# Shaping a helical minibinder against a DUF2591 domain protein

The target was a bacterial protein containing DUF2591, a domain of unknown function.

Target sequence: MPWTIENALNDDAIERTEETPTGYSFWLKGIPTEIRVVLAVNPTNCGFNFYLSHYIHTPTQAGKYCPSRPWGDYEAYALHLAVTAITQHYKEAITAGHKPNENWLIANQNSI

The starting design was a 69-residue minibinder: NKDEEKFFRQLGLNMLMAIIKYIRKLKKKGLSEKEIAEKVKEHIKHLIQIAILQIKQFIKEEEEKRKNQ

The two are predicted to dock like this:
């Protein structure tokens, strides 16, 4: 089944979500920092770009995380990719026994 | 060039459509004309920021095309 906005935001790592005029915000369990996702139609194709306010760097990440191409064929899929770019690494750190830490989220200087 | 013209034309149309959709959404929520005007002003600021990011990406992709020729 294709992704929906609801399914893309339905992630065990997420404590709260909020719709915004340009996309969505979400908060990770145990971390008070707002993570903003901006979704915009790509001018050169029919897809959607996502832009994240933060990137994640947890103790279980071996080095710099470089997110894959920030693009999905439709809005909910792009949102899914944006959410999992954060929650995947959060979950790995939690599973490894680390306590949620605000310092895991690093502000992207080119974010909206 | 033709690619640049098409890019900026589509960028402008995307921004206009985003504004129109936002106004319609706010009207459905029952906001007053004054509230809609203020929210649309703020939304336009965000749309400009998005456009700048998309222009930066377009320039980067055009530079990559030149390097791969």

The site on the target combined strand residues E19, V38, A40, V41, N42, N49 and Y51 with loop residues P21, T22, P43, T44, N110 and I112. The binder approached it with two helices. Every structure and binding outcome described here was computed, and none was measured. Each variant was made from the best design so far, called the current lead, and compared with it.

## The two helices against the target's strands and loops

The first variant, L11T/Q54M, sent predicted binding sharply downward. In the starting binder, L11 on helix 1 rested against target P43, while Q54 on helix 2 touched the same proline and hydrogen-bonded to the backbone of target V41. The variant could not be placed reliably. Threonine offers less nonpolar surface and methionine lacks the amide, so either change could have been responsible.

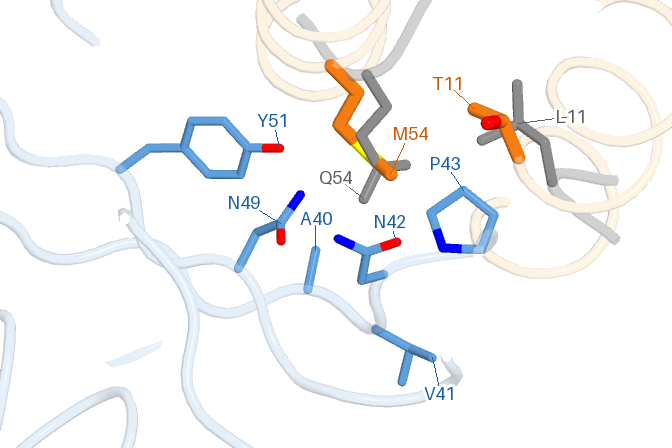
Q54M and L11T near target V41, N42 and P43, with old side chains in gray, new ones in orange and target residues in blue. Here and below, any dashes link polar atoms that lie close in one sampled model; the discussion ignores those that don't recur across predictions.

As far as predicted binding went, H46L/Q57E was beneficial, and it became the current lead. On helix 2, leucine kept the histidine's contact with target T22, perhaps better suiting the threonine's methyl group. Binder Q57 had made no steady contact, whereas E57 lay against target Y51 and hydrogen-bonded to it and to target N49. A carboxylate is a good acceptor for such donors, although neither change was tested alone.

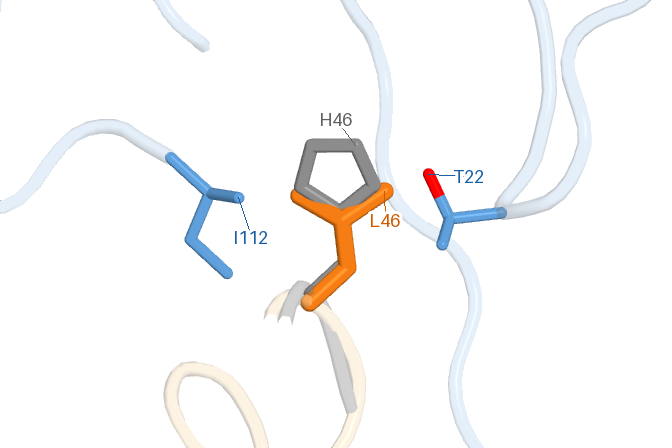
H46L beside target T22 and I112.

Introducing L46F into the current lead loosened its modelled grip. The phenylalanine still met target T22 and also reached target I112, but binder I50 lost its own contact with T22. The larger ring may have gained its reach at a neighbour's expense.

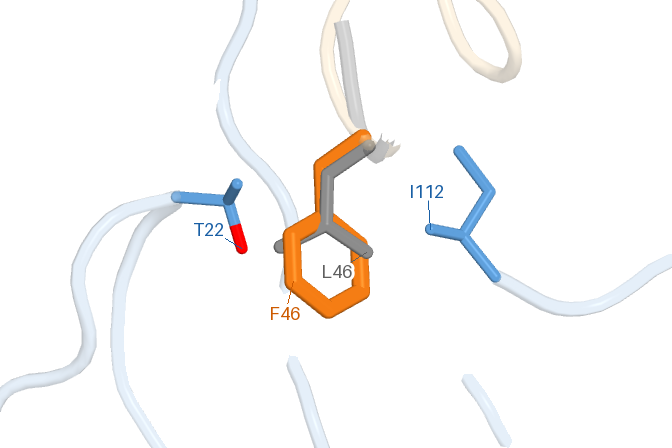
L46F with target T22 and I112.

Predicted affinity after L11W was far lower. Binder L11 had sat against target P43, and with tryptophan there the model found no dependable binding arrangement. The indole was probably too bulky for a proline already surrounded by binder F7, Q10 and Q54.

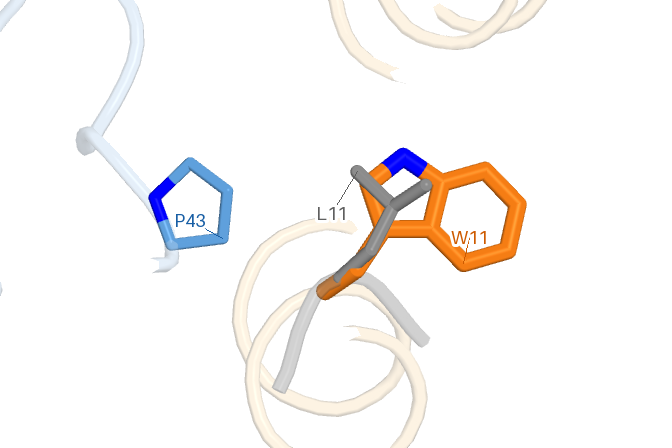
L11W next to target P43.

According to the structural model, L11I/I50T decreased binding. Binder I11 preserved the contact with target P43. On helix 2, I50 had lain against target T22, V38 and I112, whereas T50 only grazed target V38, A40, Y51 and I112. Binder E57 also lost its hydrogen bond to target N49. A smaller, polar residue in a largely nonpolar patch was the likelier cause, though L11I may have contributed.

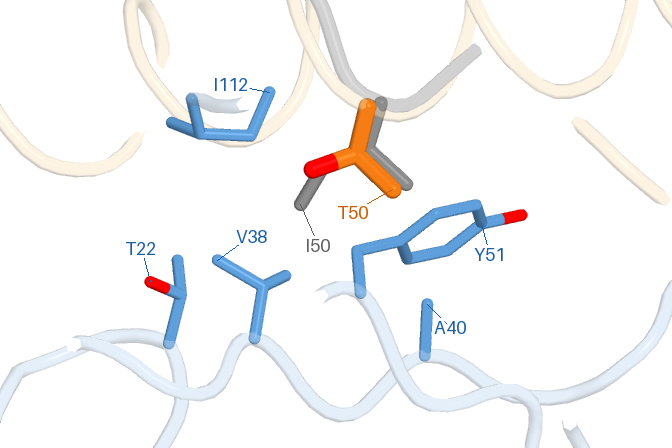
I50T among target T22, V38, A40, Y51 and I112.

## The target's loops at I112 and P21

The Q49F variant was predicted to bind less strongly than the current lead. Binder Q49 had touched target I112, and the phenylalanine touched both I112 and target S111, but binder I53's predecessor at that stage, L53, no longer reached I112. As at binder position 46, an added ring appeared to displace an existing contact.

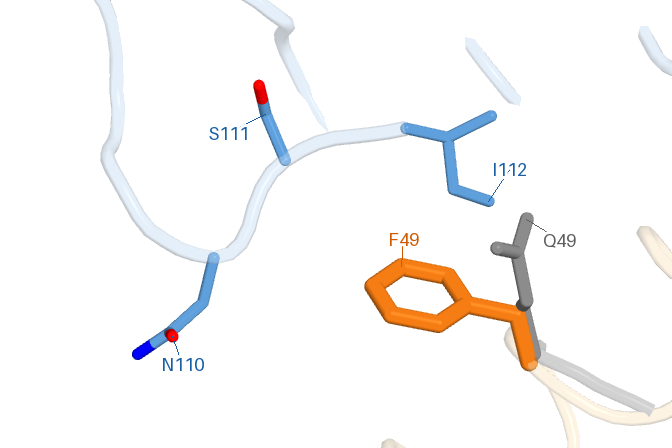
Q49F alongside target N110, S111 and I112.

With H43Y, predicted binding moved upward, and the change was carried forward. The histidine on helix 2 had contacted only target P21, while the tyrosine covered both P21 and target T22. Aromatic faces pair well with proline rings, and the larger side chain plausibly covered this loop more fully.

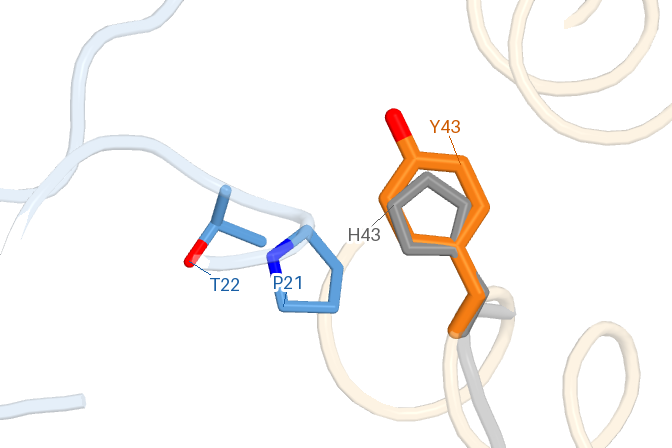
H43Y beside target P21 and T22.

## The target's V41–T44 segment and nearby strands

For predicted binding, Q10R was roughly neutral, and it was not retained. The arginine on helix 1 kept the glutamine's contact with target P43 and added a hydrogen bond to that residue's backbone. The cost of ordering and desolvating a flexible, charged side chain may have offset the new bond.

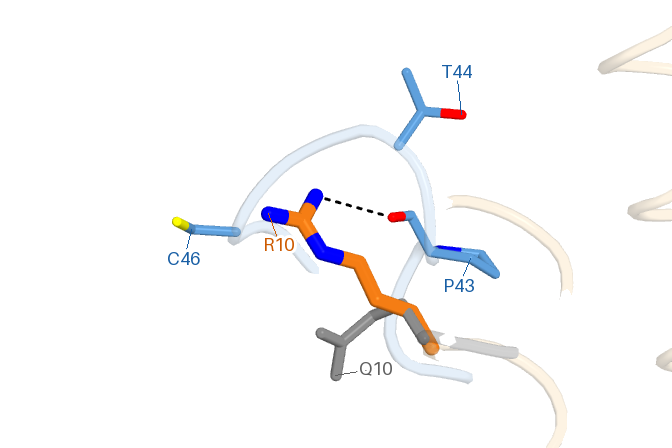
Q10R near target P43, T44 and C46.

Adding N14E to the current lead weakened its computed hold on the target. Asparagine and glutamate at this helix 1 position both touched target V41, but in the variant binder Y43 lost contact with target T22. A negative charge beside a valine may have been unfavourable, although the contacts did not explain the distant loss.

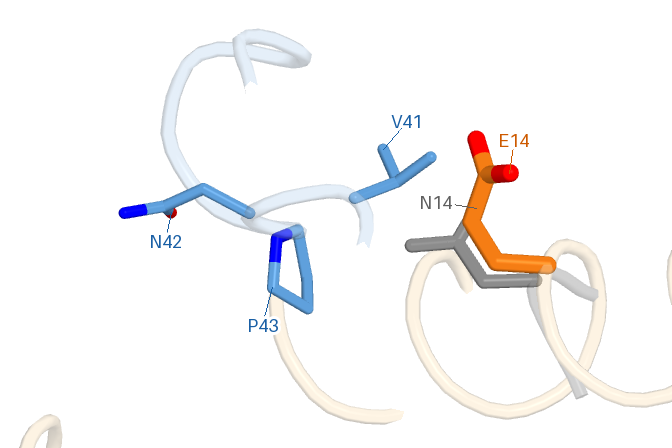
N14E with target V41, N42 and P43.

Computed affinity fell steeply with F7Q/E57H. In the current lead, binder F7 covered target P43, and binder E57 hydrogen-bonded to target N49 and Y51. The variant had no trustworthy docked structure. It gave up an aromatic ring on one helix and a carboxylate on the other, and their effects could not be separated.

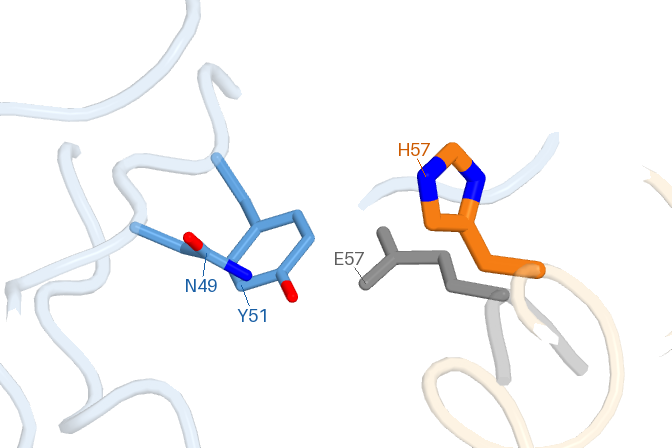
E57H near target N49 and Y51, with the variant laid onto the earlier design's pose.

In the model, F7I/Q54M greatly reduced binding. Both original binder residues had touched target P43, and the variant yielded no reliable complex. Isoleucine is nonpolar but lacks a flat face, and methionine cannot reproduce the amide's hydrogen bond to the target V41 backbone. Q54M had now accompanied two large losses, each time with a different partner.

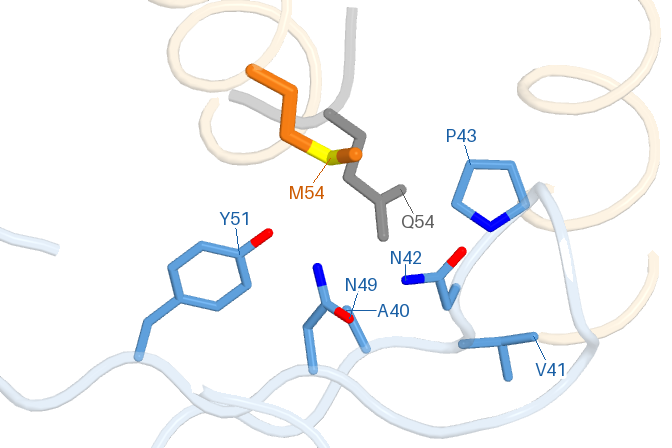
Q54M amid target A40, V41, N42, P43, N49 and Y51.

## The target's P21 and Y51, and the far end of helix 2

The Y22R/L53I variant was expected to bind more strongly than the current lead, and replaced it. On helix 1, R22 touched target P21 as the tyrosine had. On helix 2, I53 met target Y51 and I112 as the leucine had. Binder Y43 lost its contact with target T22, so the contacts did not account for the gain, and neither change could be credited alone.

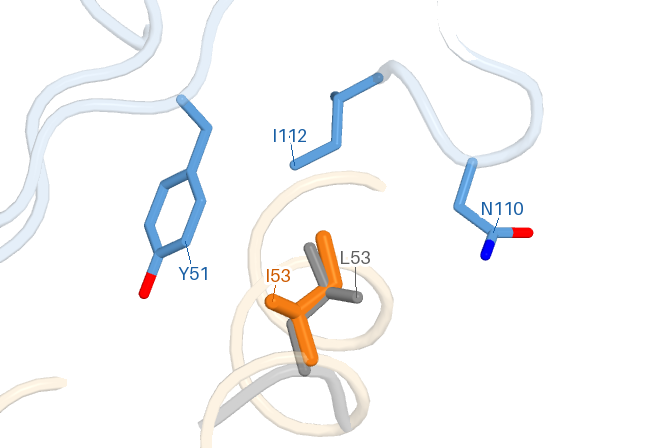
L53I beside target Y51, N110 and I112.

E62Q moved predicted binding in neither direction appreciably, and the current lead stood. Neither side chain at this helix 2 position made steady contact with the target, which probably explains why removing the charge mattered so little.

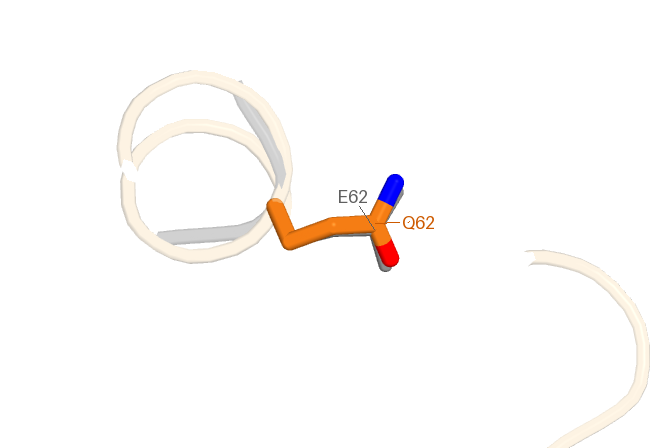
E62Q, with no target residue close enough to be drawn.

## Around the target's P43 and I112

Q54L/K60E was strongly detrimental to predicted binding. Binder K60 had no steady target contact, whereas binder Q54 bonded to the backbone of target V41 and touched target P43. No convincing bound arrangement emerged. Leucine, like methionine, would leave that backbone without its polar partner, which made position 54 the likelier cause, though the charge reversal could not be excluded.

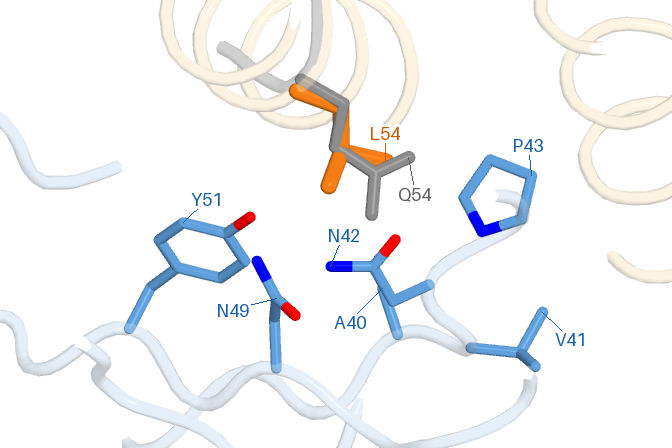
Q54L near target A40, V41, N42, P43, N49 and Y51.

Placing Q10R/N14I on the current lead left its modelled grip about the same, and the pair was set aside. Binder R10 added hydrogen bonds to the backbone of target P43 and T44, and binder I14 extended the asparagine's contact with target V41 to P43. As with Q10R alone, additional contacts brought no clear predicted benefit.

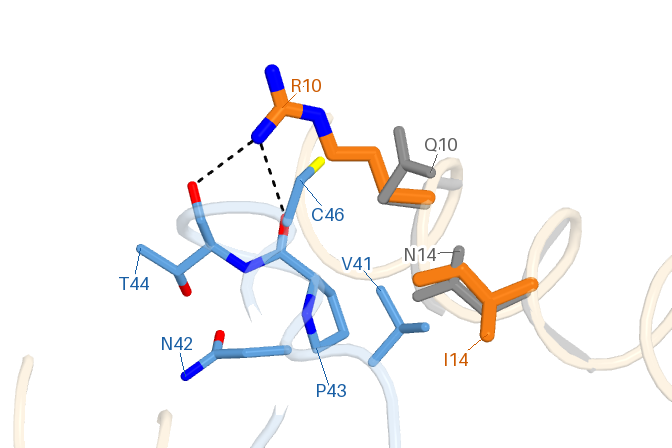
Q10R and N14I along target V41, N42, P43, T44 and C46.

Predicted affinity after Q10D/I53M was much lower. Binder Q10 had touched target P43, and binder I53 had rested against target Y51 and I112, but the variant's position on the target was unresolved. Aspartate could have put a short, charged side chain near backbone carbonyls, or flexible methionine could have fitted less well than leucine and isoleucine.

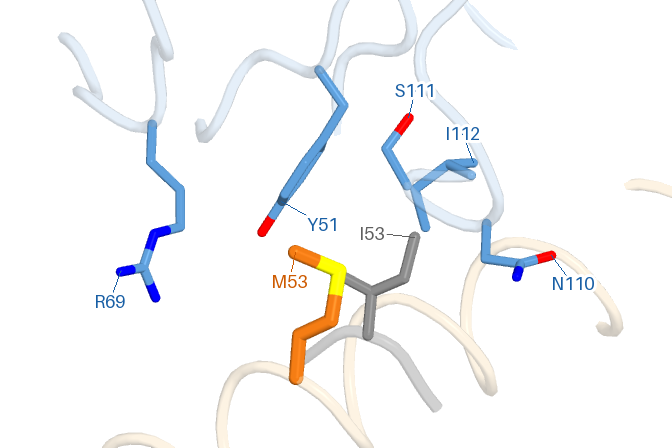
I53M with target Y51, R69, N110, S111 and I112.

The structural model indicated that Q10R/N14P decreased binding severely. The original binder residues had touched target P43 and V41, respectively, and the variant had no credible binding pose. Because Q10R had been tolerated alone and with N14I, the proline was the probable cause. Lacking a backbone NH, it would be expected to distort helix 1.

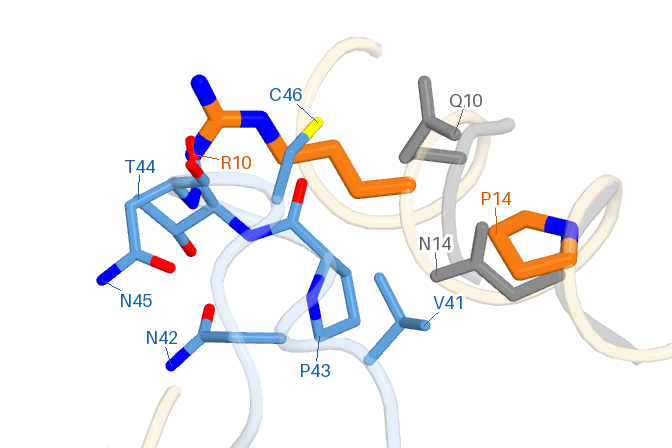
Q10R and N14P near target V41 to C46, with the variant laid onto the earlier design's pose.

## The resulting interface

The best design overall carried Y22R/H43Y/H46L/L53I/Q57E. It was predicted to bind far better than the starting design, and its interface was modelled with confidence.

Its sequence was: NKDEEKFFRQLGLNMLMAIIKRIRKLKKKGLSEKEIAEKVKEYIKLLIQIAIIQIKEFIKEEEEKRKNQ

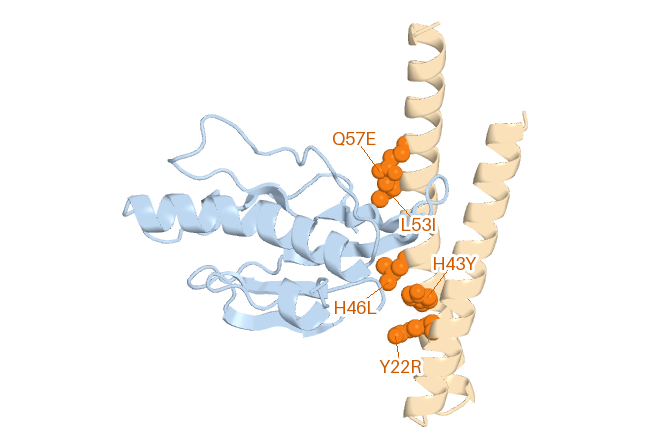
The whole final complex, with the target in pale blue, the binder in pale orange and side chains that differ from the start as orange spheres.

The predictions favoured keeping binder F7, L11 and Q54 around target P43, with the Q54 amide bonded to the target V41 backbone. Every variant altering F7 or Q54 lost heavily, although each carried a second change. Along helix 2, they favoured medium-sized aliphatic residues at binder positions 46, 50 and 53 against target T22, V38, Y51 and I112, together with binder Y43 over target P21. The preferred design also had binder E57 hydrogen-bonded to target Y51 and binder R22 beside target P21, both introduced in paired changes. It retained an untested salt bridge between binder K25 and target E19.

Binder position 10 tolerated arginine and position 62 glutamine, without predicted gain. The predictions disfavoured tryptophan at binder position 11, phenylalanine at 46 or 49, glutamate or proline at 14, and probably threonine at 50. Overall, they favoured side chains that fitted beside their neighbours and preserved the polar anchors over those that simply reached more of the target.